Engineer: The target is a right handed beta helix domain-containing protein from Calditrichaceae: MKKQFYALIAGICFFTGLLSAETLQQAYQEALPGLGYDRLICLTPGEIYTGGLAIANEKIGIKGQGAILDLQGGMISATGSAVIDLDGCVVINGSRGLNLEGKAHSLVTHCTFYGNQYGIYAFTIGIVEVMNTILANNTTYGFACDENTTCILHYLDAYQNPGGNYMAWCES

The starting nanobody is: QVQLVESGGALVQPGGSLRLSCAASGFTISDRSSRWYRQAPGKEREWVAGMSGFDGVPSYEDSVKGRFTISRDDARNTVYLQMNSLKPEDTAVYYCNVYDDISYWGQGTQVTVSS

Co-folded model of the target and the binder:
Amino acid sequence: MKKQFYALIAGICFFTGLLSAETLQQAYQEALPGLGYDRLICLTPGEIYTGGLAIANEKIGIKGQGAILDLQGGMISATGSAVIDLDGCVVINGSRGLNLEGKAHSLVTHCTFYGNQYGIYAFTIGIVEVMNTILANNTTYGFACDENTTCILHYLDAYQNPGGNYMAWCES
Amino acid sequence: QVQLVESGGALVQPGGSLRLSCAASGFTISDRSSRWYRQAPGKEREWVAGMSGFDGVPSYEDSVKGRFTISRDDARNTVYLQMNSLKPEDTAVYYCNVYDDISYWGQGTQVTVSS
């Protein structure tokens, strides 16, 4: 088990009560180092955060705690050598809910990707591990990857994605 | 018809430079992930460099970082690989790869680094 991933699942976010972020970008800008990440984005349960986020060559953890990420046509994107780990996020209305390119790595757990064009889009030589996650009603694919991506999928529920639950390469 | 054509491969001395081109036709590369791979005789194809379709961020295999530069010219619909400080171990056939729901590959261009 990867140490950062375990820490993200088990860790506790300290809530200051004075956070005013309304966008995912603002939450990123306000985030502090934590749990072994360069930035640990701690979202407030029940809140809606709008817009996308793009990172490159950073290690980011998002502890969503059931918050809604309304991407408004954007995406959560990790490129270069980035690491982006997600726990407890509800991701909606994106062009790509999670976009992984370059050699980016991602661990995803307890998430829902709903109503995006692509739920998870993995065109990376890094490792993408997804568990305890729902991919539903994404208009092209729930999970898309190419031949070069190492995908590890556990307890993944993909259904009602009009283009397909999994792109053909990802069906193993 | 979708087509990728690599060019620029040559025989070059150690320490030399080459620029490879990958010209795309039948689709636009500016919003797609682009990659360079290479395959030496008797070896498996290995990833060398990539450029994100989303934000144009480059990434490199460790052994070429600082020596190779991937770039893209959207007006020419072409991906480049600038290779500097070439070493004999860089000798390979270099392939362009672009992803658009499926992987598209070029035919390859031979790079030989020898004195």
């Amino acid at each position: 088990m990867k140490k950062q991933f375990y820490a993200l699942i088990a860790g506790i976010c300290f809530f200051t009560g004075l956070l005013s972020a309304e966008t995912l970008q603002q939450a990123y800008q306000e985030a502090l180092p934590g749990l072994g990440y360069d930035r640990l984005i701690c979202l407030t349960p029940g809140e809606i955060y709008t817009g996308g986020l793009a990172i490159a060559n950073e290690k980011i953890g998002i502890k969503g705690q059931g918050a809604i990420l309304d991407l408004q046509g954007g995406m959560i994107s990790a490129t270069g050598s980035a690491v982006i780990d997600l726990d407890g996020c509800v991701v909606i209305n994106g062009s790509r809910g999670l976009n992984l390119e370059g050699k980016a790595h991602s661990l995803v757990t307890h998430c829902t990707f709903y109503g995006n064009q692509y739920g998870i889009y993995a065109f990376t030589i890094g490792i993408v591990e997804v568990m305890n996650t729902i991919l539903a009603n994404n208009t092209t694919y729930g999970f898309a990857c190419d031949e070069n991506t190492t995908c590890i999928l556990h307890y993944l529920d993909a259904y009602q994605n009009p283009g397909g639950n999994y792109m053909a390469w990802c069906e193993s | 018809q979708v087509q990728l054509v690599e060019s620029g491969g040559a025989l070059v001395q150690p320490g030399g430079s080459l620029r490879l081109s990958c010209a795309a036709s039948g689709f636009t590369i500016s919003d797609r992930s682009s990659r360079w791979y290479r395959q030496a005789p008797g070896k498996e194809r290995e990833w060398v460099a990539g450029m994100s379709g989303f934000d144009g961020v480059p990434s490199y295999e460790d052994s070429v970082k600082g020596r190779f530069t991937i770039s893209r010219d959207d007006a020419r619909n072409t991906v480049y690989l600038q290779m500097n400080s070439l070493k004999p171990e860089d000798t390979a056939v270099y392939y362009c790869n672009v992803y658009d729901d499926i992987s598209y590959w070029g035919q390859g261009t031979q790079v030989t680094v020898s004195s």

Analyst: Every structure and every effect on binding here is computed, a judgment from how a predicted interface rates, with nothing measured.

Engineer: Numbering sequentially along each chain, the first round is S52T in the binder's CDR2. What happens?

Analyst: Ser52 rests against target Thr79 and Glu101 and hydrogen-bonds to the latter. The variant is a poorer predicted binder than the start. It has no reliable pose, but threonine's extra methyl may crowd a close-fitting polar site.

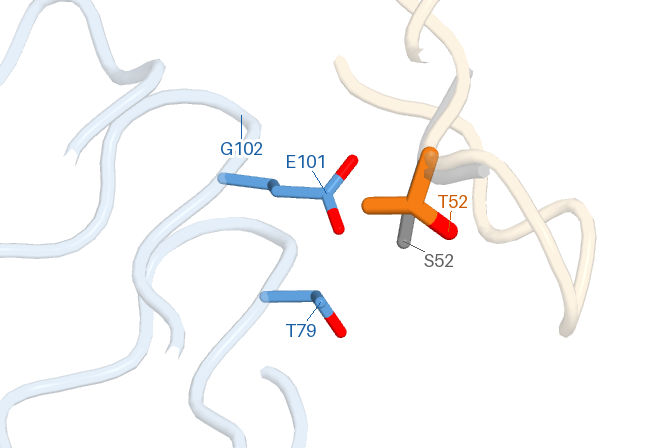
S52T overlaid on the earlier pose, with the old side chain gray, the new one orange, and target Thr79, Glu101 and Gly102 blue. Dashes in these pictures mark polar contacts in a single prediction; a bond that most other predictions lack is treated as absent in the text.

Engineer: What about F54W, in the same loop?

Analyst: Phe54 lies against target Ala54, Met75 and Ser77. Tryptophan comes out behind in the prediction. Its placement is uncertain, though the larger ring may not fit that patch.

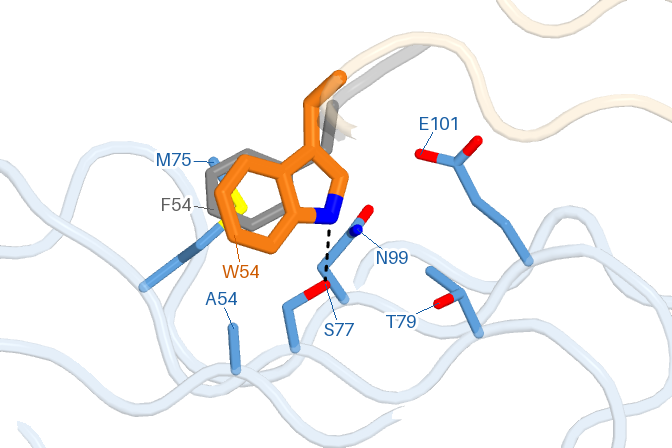
F54W with nearby target residues, including Ala54, Met75 and Ser77.

Engineer: And S52G together with D55E?

Analyst: Ser52 bonds to target Glu101, while binder Asp55 touches and hydrogen-bonds to target Thr79. The modelled interface deteriorates, leaving no dependable pose. Glycine removes a hydroxyl and glutamate pushes the carboxylate farther out, so either could be responsible.

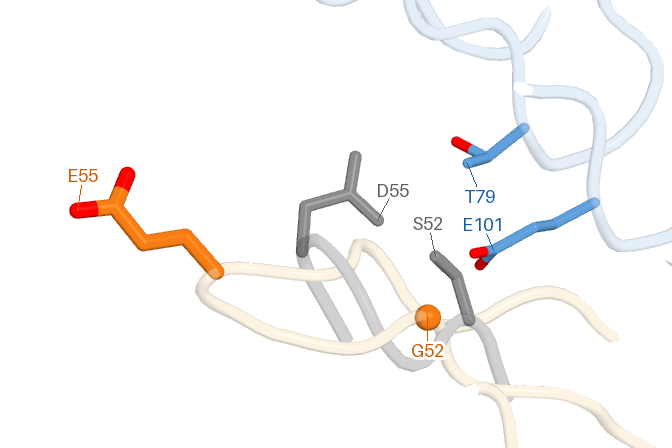
S52G and D55E beside target Thr79 and Glu101.

Engineer: How does P58H fare?

Analyst: Pro58, in CDR2, only grazes target Gly80. Histidine makes a poorer predicted binder, with unresolved contacts. So faint a contact explains little, though proline's rigidity may help shape the loop.

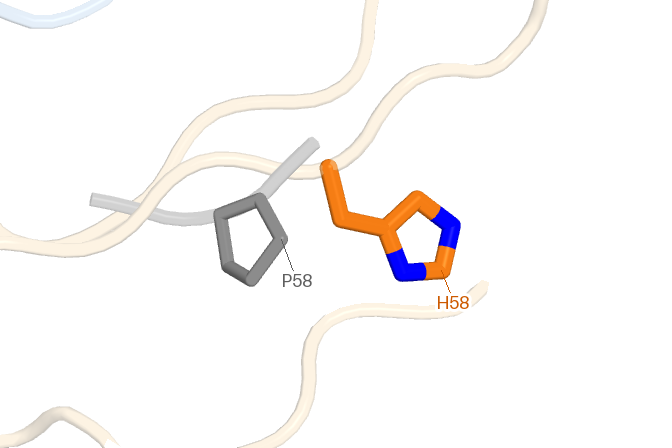
P58H, with no target residue close enough to be drawn.

Engineer: Suppose P58Y is paired with D101N in CDR3.

Analyst: Pro58 brushes target Gly80, and binder Asp101 just reaches target Met167. The pair comes out behind in the prediction, so the start remains the working design. No trustworthy pose emerges. Losing proline may matter again, but its effect cannot be separated from losing the charge.

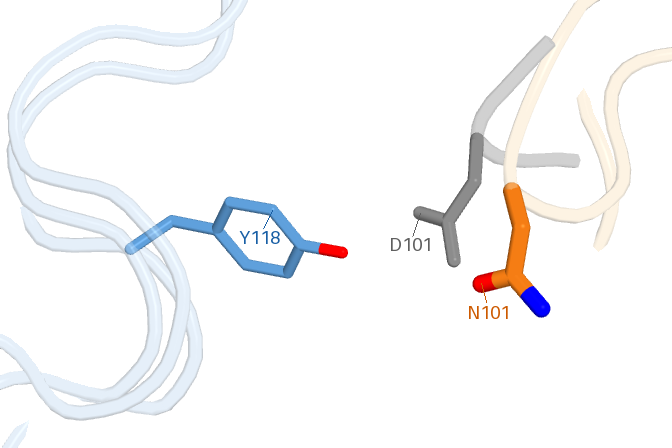
D101N overlaid on the earlier pose, near target Tyr118.

Engineer: What do D31T and R32M do in CDR1?

Analyst: Neither Asp31 nor Arg32 keeps steady contact with the target. The modelled interface improves greatly, and this becomes the working design. Thr31 and Met32 make no steady contact either, but things shift elsewhere. Binder Arg45 gains a salt bridge to target Glu147, binder Tyr99 a hydrogen bond to target Glu101, and binder Asp100 a backbone hydrogen bond to target Tyr121.

Meanwhile, hydrogen bonds from the binder's Gly53 backbone to target Glu101 and from binder Trp105 to target Glu147 disappear. The pair may act indirectly by changing how the loops settle, and neither substitution can be credited alone.

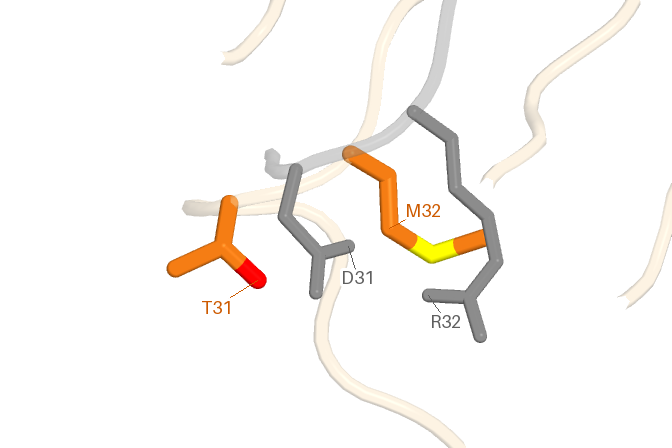
D31T and R32M, with no target residue near enough to show.

Engineer: On that background, what about D55S?

Analyst: Asp55 still sits against target Thr79 and hydrogen-bonds to it. Serine makes a far poorer predicted binder. It holds no steady contact, and binder Phe54 loses touch with target Ala54. Serine is probably too short to secure this part of CDR2.

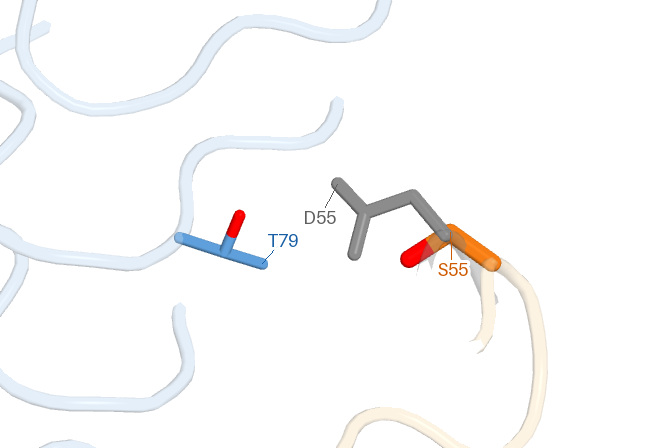
D55S beside target Thr79.

Engineer: How about S103E in CDR3?

Analyst: Binder Ser103 has no lasting contact with the target. The variant comes out ahead in the prediction and is carried forward as the working design. Glu103 lies near target Asp146, a like charge that would ordinarily repel it, so its own contacts do not explain the gain. Binder Tyr99 now also presses against target Glu101, which suggests an indirect benefit.

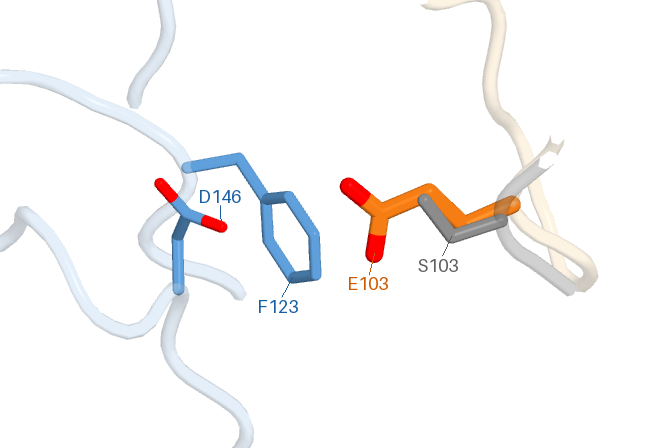
S103E with target Phe123 and Asp146.

Engineer: What does V57M do?

Analyst: Val57, in CDR2, leans on target Ala56. The modelled interface deteriorates sharply. Methionine keeps that contact and reaches target Thr79, but binder Asp55 stops resting against Thr79 and binder Ser59 loses target Lys103. The longer side chain seems to gain its contact by displacing its neighbours.

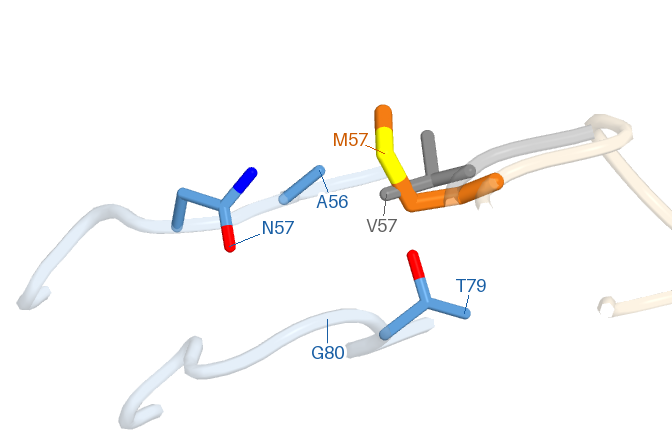
V57M among target Ala56, Asn57, Thr79 and Gly80.

Engineer: And S33D in CDR1 combined with S52R?

Analyst: Both serines hydrogen-bond to target Glu101, and Ser52 also touches target Thr79. This falls far behind in the prediction and cannot be placed reliably. Aspartate may repel Glu101, while arginine, despite its complementary charge, may be too bulky.

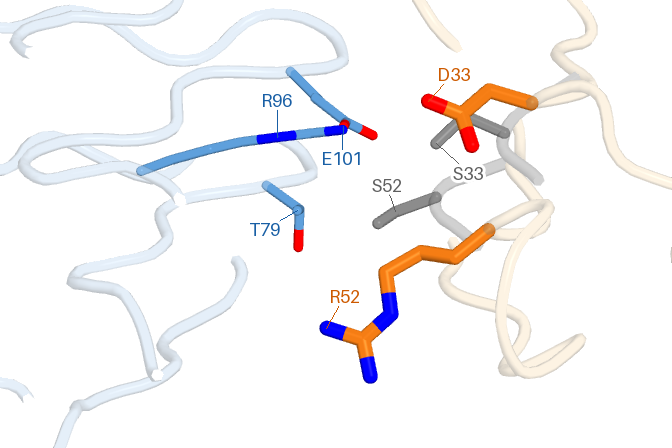
S33D and S52R with target Thr79, Arg96 and Glu101.

Engineer: What happens with S59K?

Analyst: Ser59, in CDR2, nestles against target Gly80 and Lys103. Lysine gives a much poorer predicted binder with no settled pose. A long, positive side chain beside target Lys103 plausibly brings both crowding and repulsion.

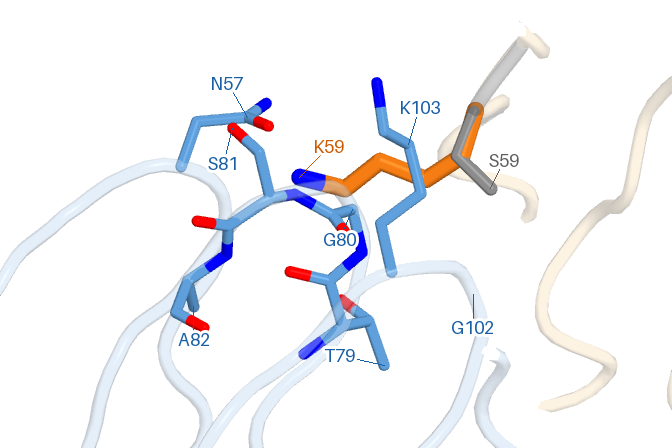
S59K overlaid on the earlier pose, with target residues including Gly80, Ser81 and Lys103.

Engineer: What about Y99E in CDR3?

Analyst: Tyr99 lies against target Glu101, Tyr121 and Phe123, and hydrogen-bonds to that glutamate. The modelled interface deteriorates greatly, and the new contacts are uncertain. The likely cost is trading an aromatic ring and a hydrogen-bond donor for a negative charge facing another.

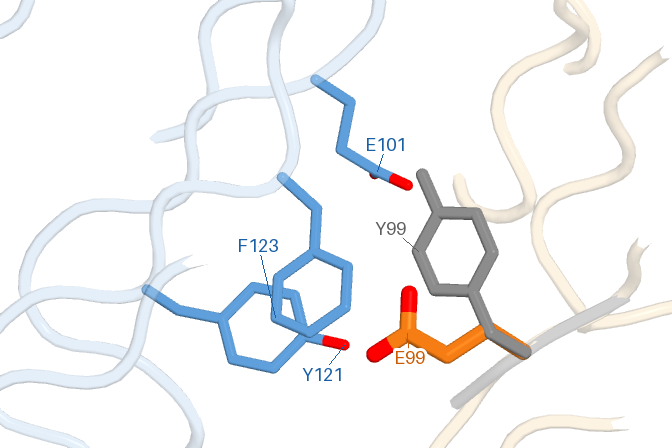
Y99E overlaid on the earlier pose, with target Glu101, Tyr121 and Phe123.

Engineer: How do S59R and D100L fare together?

Analyst: Ser59 contacts target Gly80 and Lys103, and binder Asp100 bonds through its backbone to target Tyr121. The pair comes out far behind in the prediction, without a credible pose. Arginine may suffer as lysine does. Leucine could in principle keep a backbone bond, and its own effect is unknown.

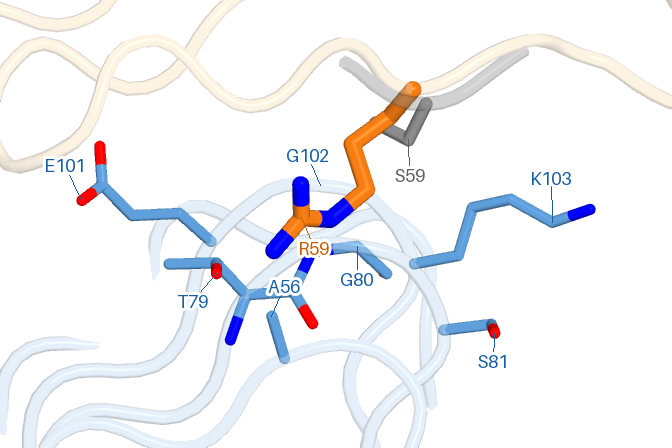
S59R overlaid on the earlier pose, with target residues including Gly80, Glu101 and Lys103.

Engineer: And D55N with Y99A?

Analyst: Asp55 bonds to target Thr79, while binder Tyr99 spans target Glu101, Tyr121 and Phe123. The result is a far poorer predicted binder whose position is unclear. Alanine removes the ring and its hydroxyl, a plausible cost, but this round cannot divide the loss between the substitutions.

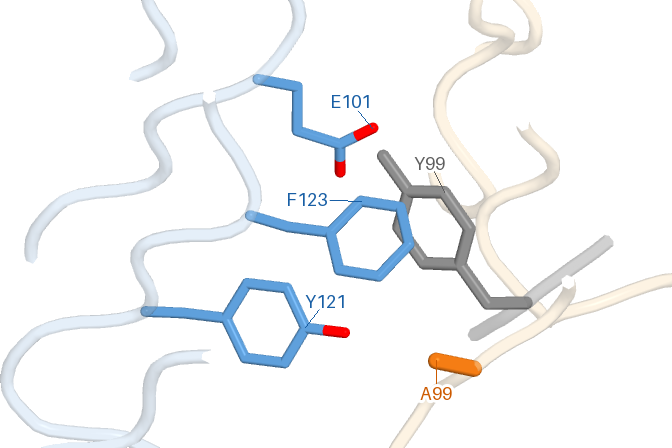
Y99A with target Glu101, Tyr121 and Phe123.

Engineer: What does S59E do?

Analyst: It replaces the serine next to target Gly80 and Lys103 with an acid. The variant comes out behind in the prediction. Glu59 keeps those contacts, adding a hydrogen bond to target Ser81 and a salt bridge to Lys103, so the contacts do not explain the loss. Perhaps fitting a larger, charged group here costs more than the bonds return.

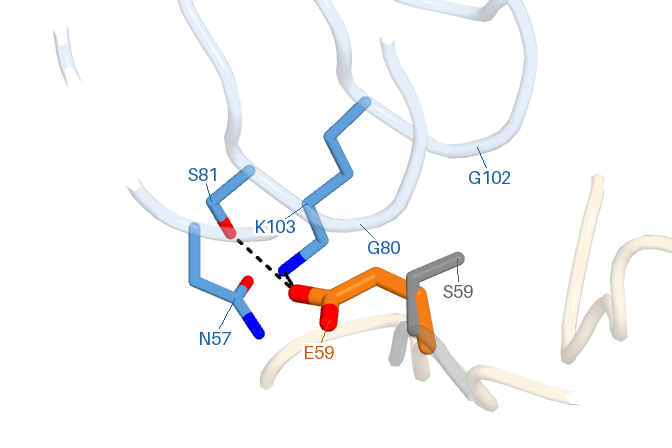
S59E with nearby target residues, including Gly80, Ser81 and Lys103.

Engineer: How about D101G?

Analyst: In the working design, binder Asp101 hydrogen-bonds to target Tyr118. The modelled interface deteriorates severely, and no pose is dependable. Glycine cannot make that side-chain bond and may also loosen CDR3.

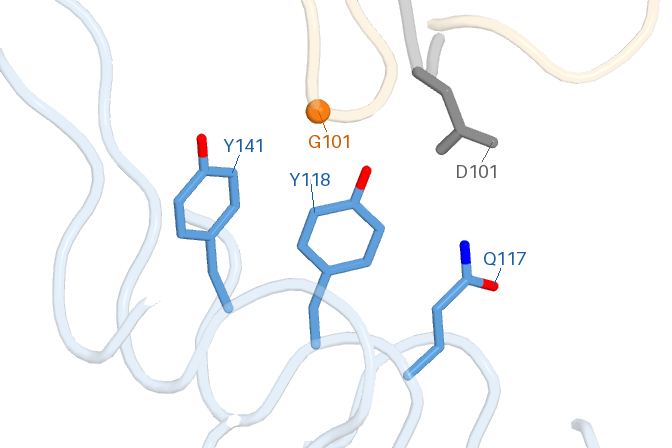
D101G with target Gln117, Tyr118 and Tyr141.

Engineer: What of S33A alongside S52D?

Analyst: These are again the serines that bond to target Glu101, with Ser52 also against target Thr79. The variant is a much poorer predicted binder, and its contacts cannot be read with confidence. Alanine lacks the hydroxyl and aspartate brings a like charge toward Glu101, so either or both may hurt.

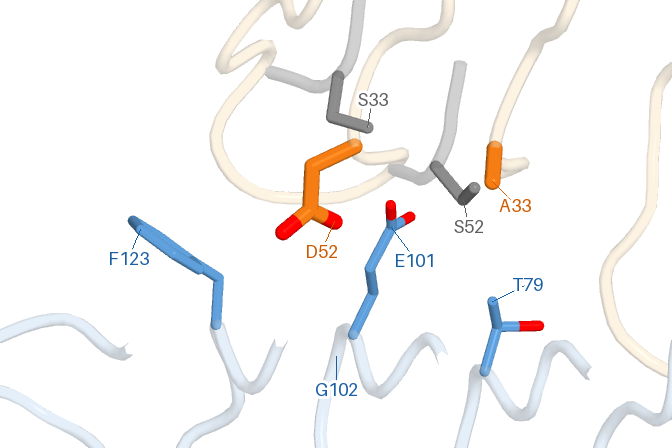
S33A and S52D with target Thr79, Glu101, Gly102 and Phe123.

Engineer: And D55N by itself?

Analyst: Asp55 touches and hydrogen-bonds to target Thr79. Asparagine comes out far behind in the prediction, with no reliable pose. Since it is nearly the same size, the carboxylate's charge or its strength as a hydrogen-bond acceptor probably matters as well as reach.

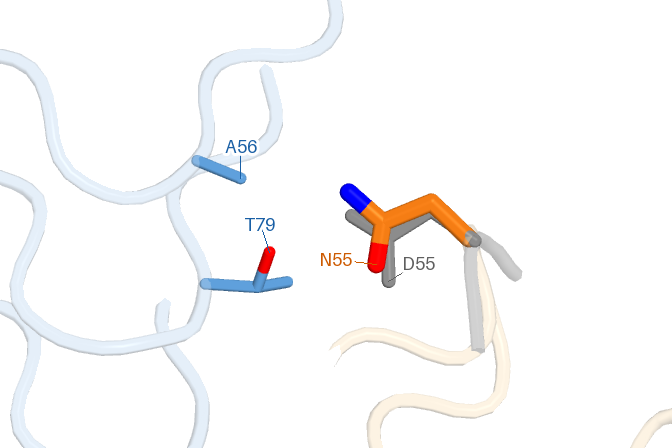
D55N overlaid on the earlier pose, with target Ala56 and Thr79.

Engineer: Which design is best overall?

Analyst: The working design carrying D31T, R32M and S103E. It is a far better predicted binder than the start, and its interface is modelled with moderate confidence.

Its sequence is: QVQLVESGGALVQPGGSLRLSCAASGFTISTMSSRWYRQAPGKEREWVAGMSGFDGVPSYEDSVKGRFTISRDDARNTVYLQMNSLKPEDTAVYYCNVYDDIEYWGQGTQVTVSS

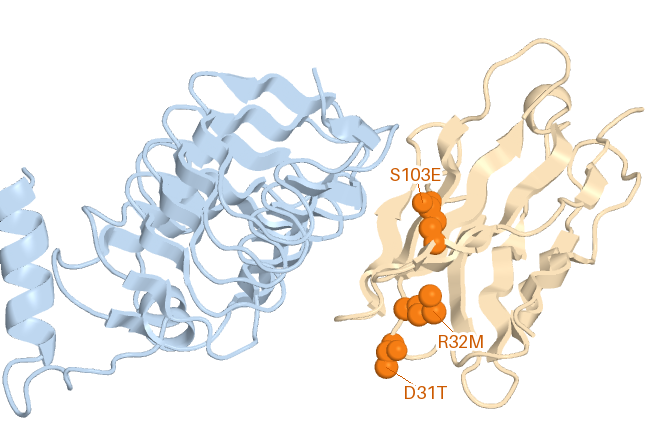
The whole final complex, with the target pale blue, the binder pale orange, and side chains that differ from the start as orange spheres.

Engineer: What does this target want from a binder?

Analyst: The predictions favor neutral hydroxyl donors around target Glu101, supplied by binder Ser33, Ser52 and Tyr99, whose ring also meets target Tyr121 and Phe123. They favor aspartate at binder position 55, facing target Thr79, and at binder position 101, facing target Tyr118. In CDR2, Phe54, Val57 and Ser59 each do better than the larger replacements tried, and Pro58 is best kept.

Around that core, the model pairs binder Arg35, Arg45 and Asp62 with target Asp146, Glu147 and Lys103 respectively, and sets binder Trp47 against target Lys103 and Ile125, though no round tests those binder positions.

The predictions disfavor extra bulk in CDR2, long charged residues at binder position 59, and acids facing target Glu101. Added contacts alone do not ensure a gain. What they favor is keeping the contacting side chains while changing positions that have no steady contact, here Thr31 with Met32 as a pair, and Glu103.